User: The target is a DUF6455 domain-containing protein from Hoeflea.

Target sequence: MSVLNIFSRLTNRADLMDDMMDKLGVSEEMHQMPDHAGVLRRAANRCLSCEKPDSCQQWLNTEISPSEAPYFCKNHDLFERVIEKINAKSPAA

Starting minibinder: SNPLKLIYKEALAMMIKILKENGPDKVDKVILNITLIHRGITYNATVIVTFDRDKEKGITRVLIEMFVIDENGNRDYFPVTAEAPN

Structure prediction before any mutation:
């Protein structure tokens, strides 16, 4: 069952990252970045190595329209840089 | 939505189904073909899943390699390596 556990963990982490990216609104901008496949791969690897999936799930369940990535997220700095790019293109209202 | 992320999640779902249906000990190498239409663009992905095995521990590592080409000829390579827990 260890192989199924590996793929179950990969699936859980992919879903958490997907939900985080969607909630932060960063998915489209990340796809437009130079070397977007490498950016996504490194983000996925950080999420795989993360020791706080329960904190991530709880944050996703409770935050409705967050303006910032959570501090515990290993992708925090990446997501904040992407959010800054988005905001620079479309300053507040 | 990100087409690489969508294809990756589909590949994982397909692998879980294959492993449950065939038994994980009977699966060595899997080649998946996935087509995604996303925002009017067609993506075709070949996903190759390979396994490292240890005589005593069983499977110790999985390598997932996605080779993606869209209808315009743009190519992406998306590899993920996962280790078995101790």
């Amino acid at each position: 069952m260890s192989v199924l556990n590996i793929f179950s963990r990969l699936t859980n982490r992919a879903d958490l990252m997907d939900d985080m990216m969607d909630k932060l609104g960063v998915s489209e901008e990340m796809h437009q970045m130079p070397d977007h496949a490498g950016v996504l791969r490194r983000a996925a690897n950080r999420c795989l190595s993360c020791e706080k999936p329960d904190s991530c799930q709880q944050w996703l369940n409770t935050e409705i329209s967050p303006s910032e990535a959570p501090y515990f997220c290993k992708n925090h700095d990446l997501f904040e840089r992407v959010i800054e790019k988005i905001n620079a293109k479309s300053p507040a209202a | 939505s990100n087409p690489l992320k969508l294809i990756y999640k589909e590949a994982l779902a397909m692998m879980i189904k294959i492993l449950k249906e065939n038994g994980p000990d009977k699966v060595d190498k899997v080649i998946l073909n996935i087509t995604l239409i996303h925002r009017g663009i067609t993506y075709n992905a070949t996903v190759i899943v390979t396994f490292d095995r240890d005589k005593e521990k069983g499977i110790t590592r999985v390598l997932i390699e996605m080779f993606v080409i869209d209808e315009n000829g743009n190519r992406d390579y998306f590899p993920v390596t996962a280790e078995a827990p101790n």

Expert: All structures and outcomes here are computed, not measured by experiment.

User: The first round makes the binder changes P3→N + K20→R. P3 rests on target H31, and K20 on target L4. How does binding respond?

Expert: Predicted binding erodes sharply. R20 keeps target L4, but N3 only grazes H31, and binder R39 loses its salt bridge to target E28. Proline may steady the start of the first helix, though neither change is tested alone.

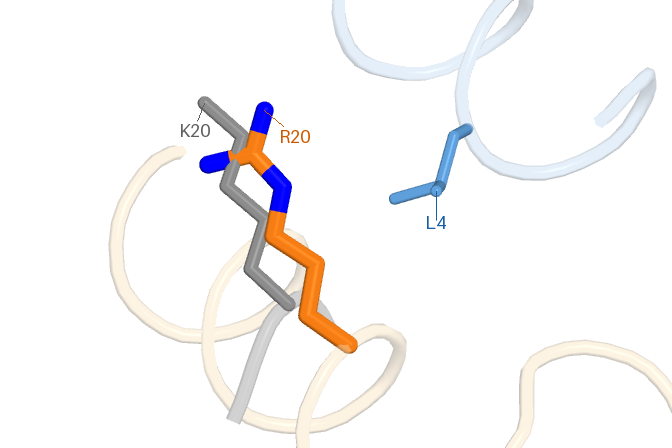
K20→R beside target L4, with the old side chain gray, the new one orange and the target blue. In every panel, a dashed line is a polar contact in that particular model; the text counts only contacts that most of the models share.

User: Binder F78 lies against target L40 and R41. Would F78→L beat the parent, still the starting design?

Expert: Probably not; it is predicted to fall far short. L78 hardly reaches R41, and the binder shifts. Leucine seems too small to replace the ring on this patch.

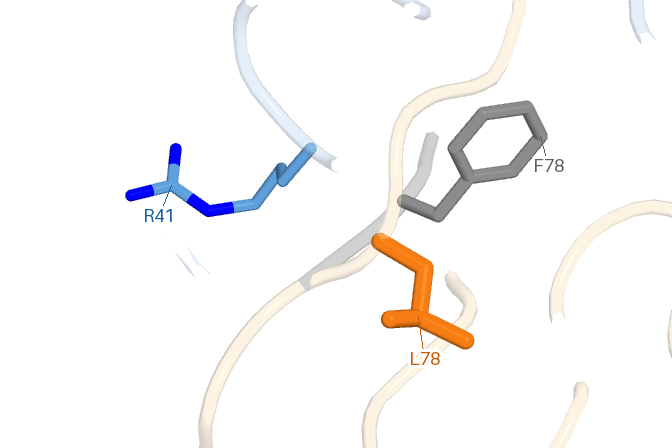
F78→L near target R41, with the old binder laid onto the new pose.

User: Binder L12 contacts target F7, L10 and T11, and binder P24 meets target V3. True or false: L12→Q + P24→T affects binding very little.

Expert: False; modelled binding deteriorates greatly, and no reliable placement emerges. Polar glutamine plausibly suits this greasy patch poorly, but P24→T may share the blame.

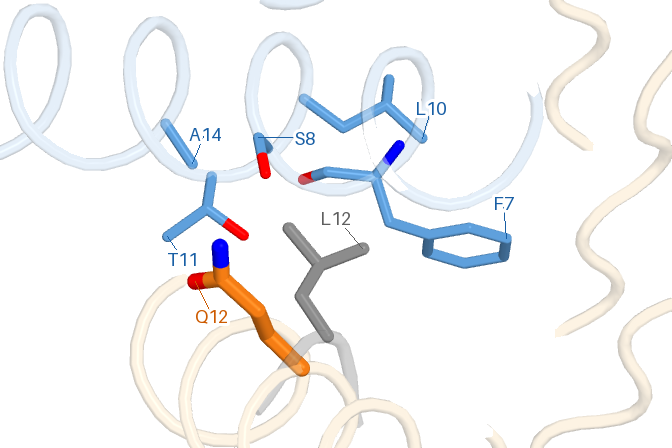
L12→Q overlaid on the parent's pose, near target F7, L10 and T11.

User: Is F78→W + A84→L likely to strengthen binding? Binder F78 covers target L40 and R41, and binder A84 touches target I6.

Expert: No, it is predicted to weaken it greatly. W78 keeps both partners and L84 adds target N5 and R9, but binder L4 loses target L40, and binder K5 its salt bridge to target D22. The combined bulk may disturb the fit.

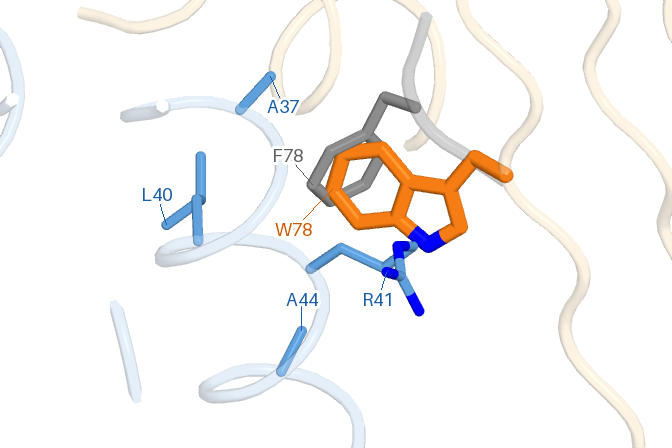
F78→W among target A37, L40, R41 and A44.

User: Binder R39 pairs with target E28, and binder I64 leans on target F7. What does R39→L + I64→Q do?

Expert: It severely erodes predicted binding, leaving the pose uncertain. Removing a salt bridge and putting an amide beside an aromatic ring could each contribute.

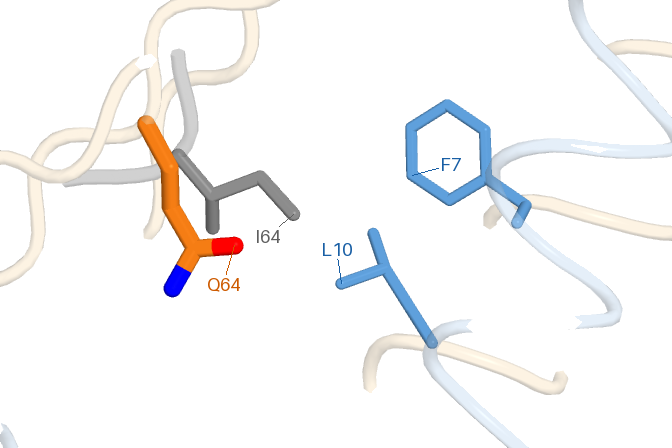
I64→Q overlaid on the parent's pose, beside target F7 and L10.

User: Binder N2, just before the first helix, touches target H31. If built, would N2→A outdo the parent?

Expert: Probably not; it is expected to bind far worse. There is no trustworthy pose, and one lost contact hardly explains so large an effect.

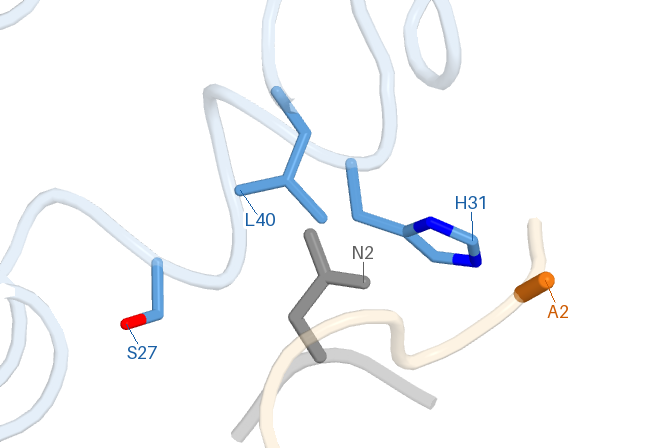
N2→A overlaid on the parent's pose, near target S27, H31 and L40.

User: Binder Y8 sits against target A14. True or false: Y8→L makes little difference.

Expert: False; predicted binding drops steeply. L8 only brushes target L48, and the binder loses polar links to target D22 and H36. The large ring may help seat the helix.

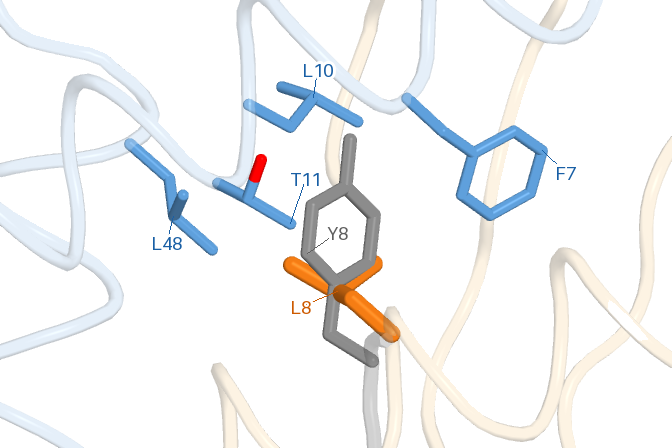
Y8→L near target F7, L10, T11 and L48, with the old binder laid onto the new pose.

User: Is Y8→Q + L19→F likely to help? Binder Y8 meets target A14, and binder L19 nestles against target V3, L4 and F7.

Expert: No, computed binding is far weaker, with no dependable pose. Losing tyrosine again may be enough, so the effect of F19 stays unclear.

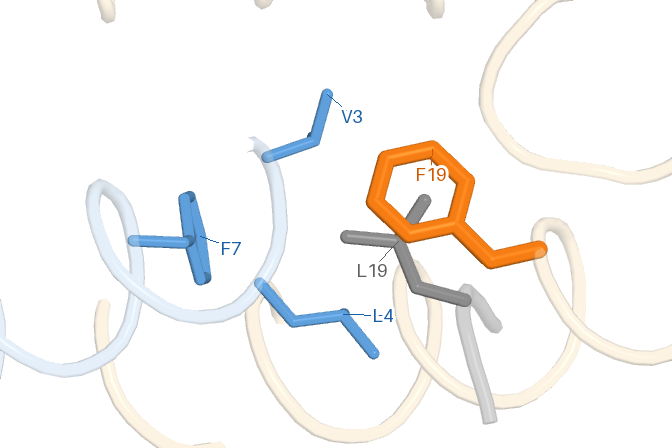
L19→F beside target V3, L4 and F7.

User: Binder K20 touches target L4, and binder F51, on the second strand, touches target V3 and F7. How does K20→E + F51→I alter binding?

Expert: It boosts predicted binding and becomes the parent. E20 keeps target L4 and I51 keeps only V3, while binder V49 and T60 gain target F7 and I6 respectively. The smaller side chain may let the sheet settle closer, though the charge reversal could also matter.

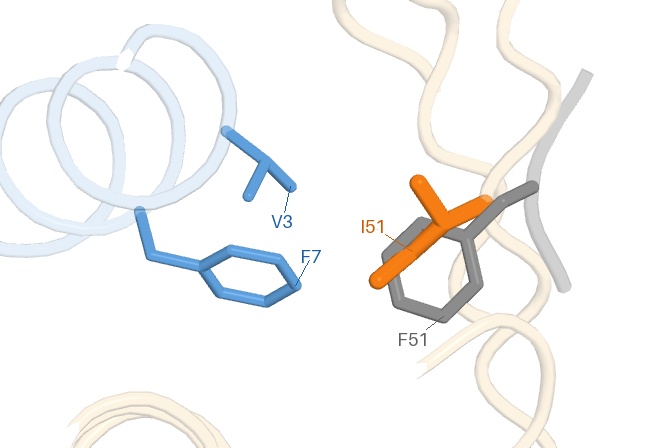
F51→I beside target V3 and F7.

User: Binder V80, on the fourth strand, skims target L10 and L48. Would V80→I beat this parent?

Expert: Most likely, yes; predicted binding improves, and the change is kept. I80 also brushes target R41, A44 and N45, and binder K5 picks up target M21. The extra carbon may fill a gap, though such light contacts explain little.

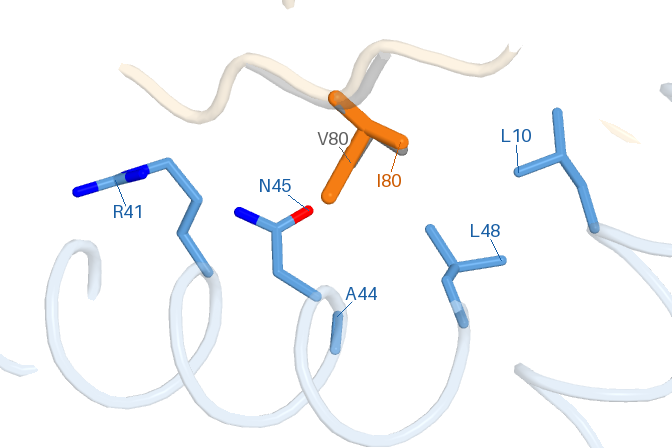
V80→I among target L10, R41, A44, N45 and L48.

User: Binder N44 has no lasting target contact. True or false: N44→D barely matters.

Expert: True, as modelled, so the parent stays. D44 makes no steady contact either, which probably explains why the charge is tolerated.

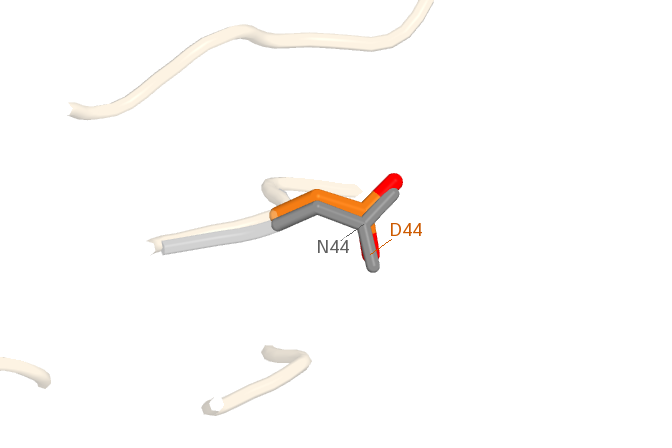
N44→D, with no target residue close enough to draw.

User: Binder E20 now only grazes target L4, while binder T60 hydrogen-bonds to target S2 and touches I6. Is E20→L + T60→I likely to strengthen binding?

Expert: No, it is predicted to be neutral and is not kept. L20 rests on target L4, and I60 on target S2, V3 and I6. Added nonpolar contact may just offset the lost hydrogen bond.

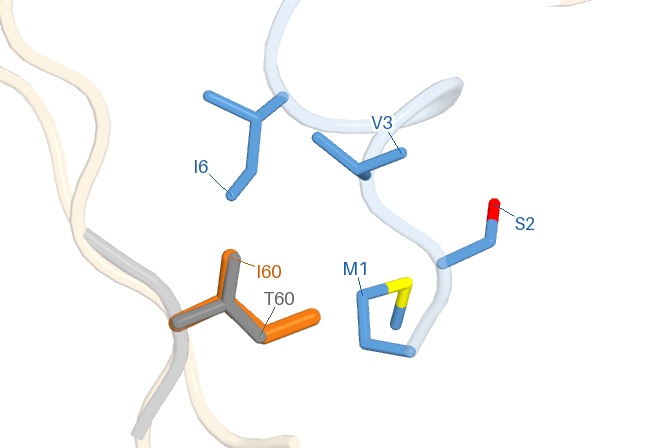
T60→I beside target M1, S2, V3 and I6.

User: Binder L12 and I16 both contact target F7, and L12 also meets target L10. What does L12→V + I16→V do?

Expert: It erodes predicted binding badly. V12 touches target L10 and T11 but loses F7, which V16 scarcely reaches. The valines probably leave that ring poorly covered, and valine is also less suited to helices.

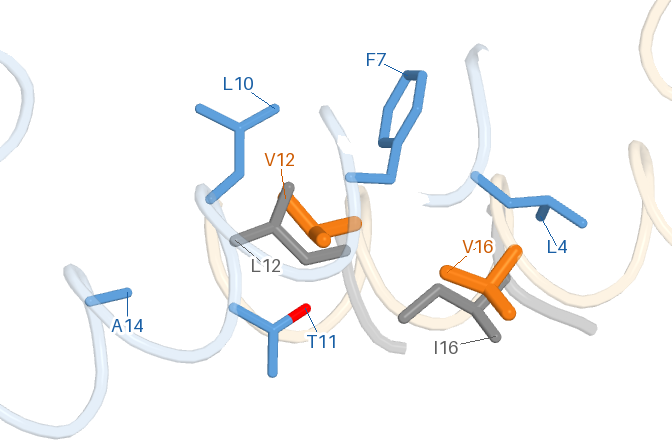
L12→V + I16→V near target L4, F7, L10, T11 and A14.

User: Binder K5 forms salt bridges with target D18 and D22, hydrogen-bonds to S27 and touches M21. Binder P24 meets target L4. Would K5→L + P24→W beat the parent?

Expert: Most likely, yes; it is predicted to bind better and becomes the parent. L5 lies against target M17, D18 and M21, W24 spans target M1, V3 and L4, and binder S1 hydrogen-bonds to target D22. Hydrophobic burial at the two sites may outweigh the lost salt bridges, though neither change is isolated.

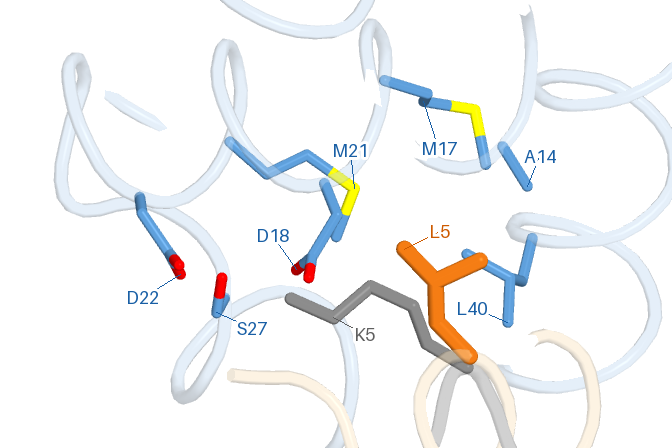
K5→L near target M17, D18, M21, D22 and S27.

User: Binder R39 still pairs with target E28. True or false: R39→K leaves binding much as it is.

Expert: True, by prediction, and the parent keeps arginine. K39 forms the same salt bridge, suggesting that either positive side chain serves.

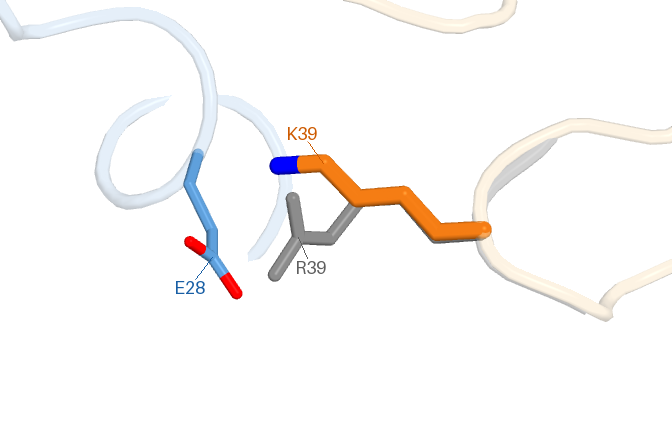
R39→K beside target E28.

User: Binder N2 now touches target L40, and binder L12 sits on target F7 and L10. Is N2→L + L12→Y likely to improve binding?

Expert: No, it is expected to weaken it greatly. L2 adds target M21, S27, M30 and H31, and Y12 adds target A14, but binder L5 loses M21 and binder Y8 loses A14. The newcomers may displace useful neighbours.

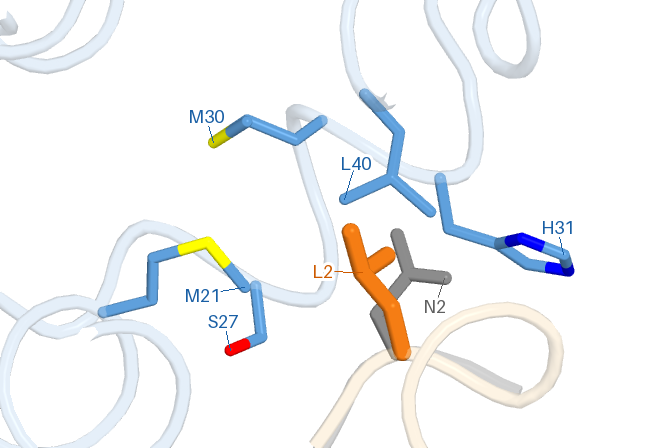
N2→L among target M21, S27, M30, H31 and L40.

User: Binder M15 contacts target F7, and binder R53 skims target V3. How does M15→G + R53→D affect binding?

Expert: It leaves predicted binding about level, so the parent stands. G15 hardly reaches F7, and D53 has no steady partner. Binder I16 regains F7, which may compensate.

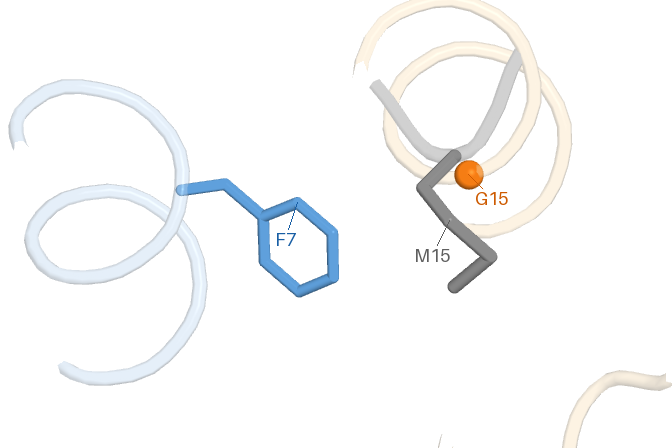
M15→G beside target F7.

User: Which design comes out best overall?

Expert: The one carrying K5→L + K20→E + P24→W + F51→I + V80→I. It has a confidently modelled interface and is predicted to bind far better than the start.

Its sequence: SNPLLLIYKEALAMMIKILEENGWDKVDKVILNITLIHRGITYNATVIVTIDRDKEKGITRVLIEMFVIDENGNRDYFPITAEAPN

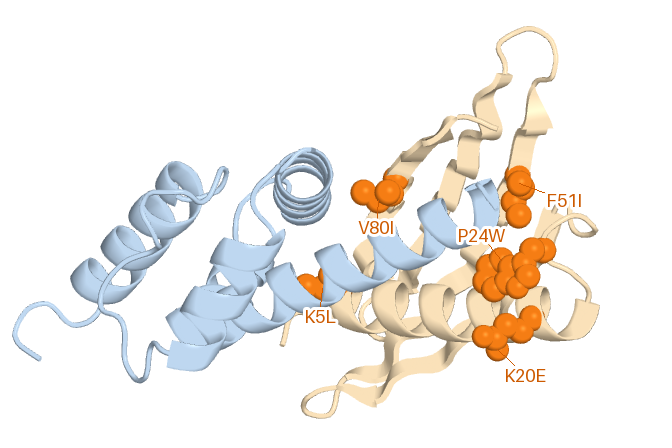
The final complex, with the target pale blue, the binder pale orange and side chains that differ from the start as orange spheres.

User: What does this target want from a binder?

Expert: The predictions favor fitted hydrophobic cover over target V3, I6, F7 and L10, supplied by binder L12 and L19 on the helix and I51, V62, A82 and A84 on the sheet. Single changes support tyrosine at binder position 8, phenylalanine at 78 against target L40 and R41, asparagine at 2 and isoleucine at 80. Binder L5 with W24, and E20 with I51, are favored only as pairs.

Around that core, the best model pairs binder K9 with target D15 and D18, a positive side chain at binder 39 with target E28, and binder D76 with target H36.

The predictions argue against trading the rings at binder 8 or 78 for leucine, or trimming binder N2. Less certainly, since the changes come in pairs, they disfavor glutamine beside target F7, a smaller or larger residue at binder 12, losing binder P3, and extra bulk at binder 78 and 84.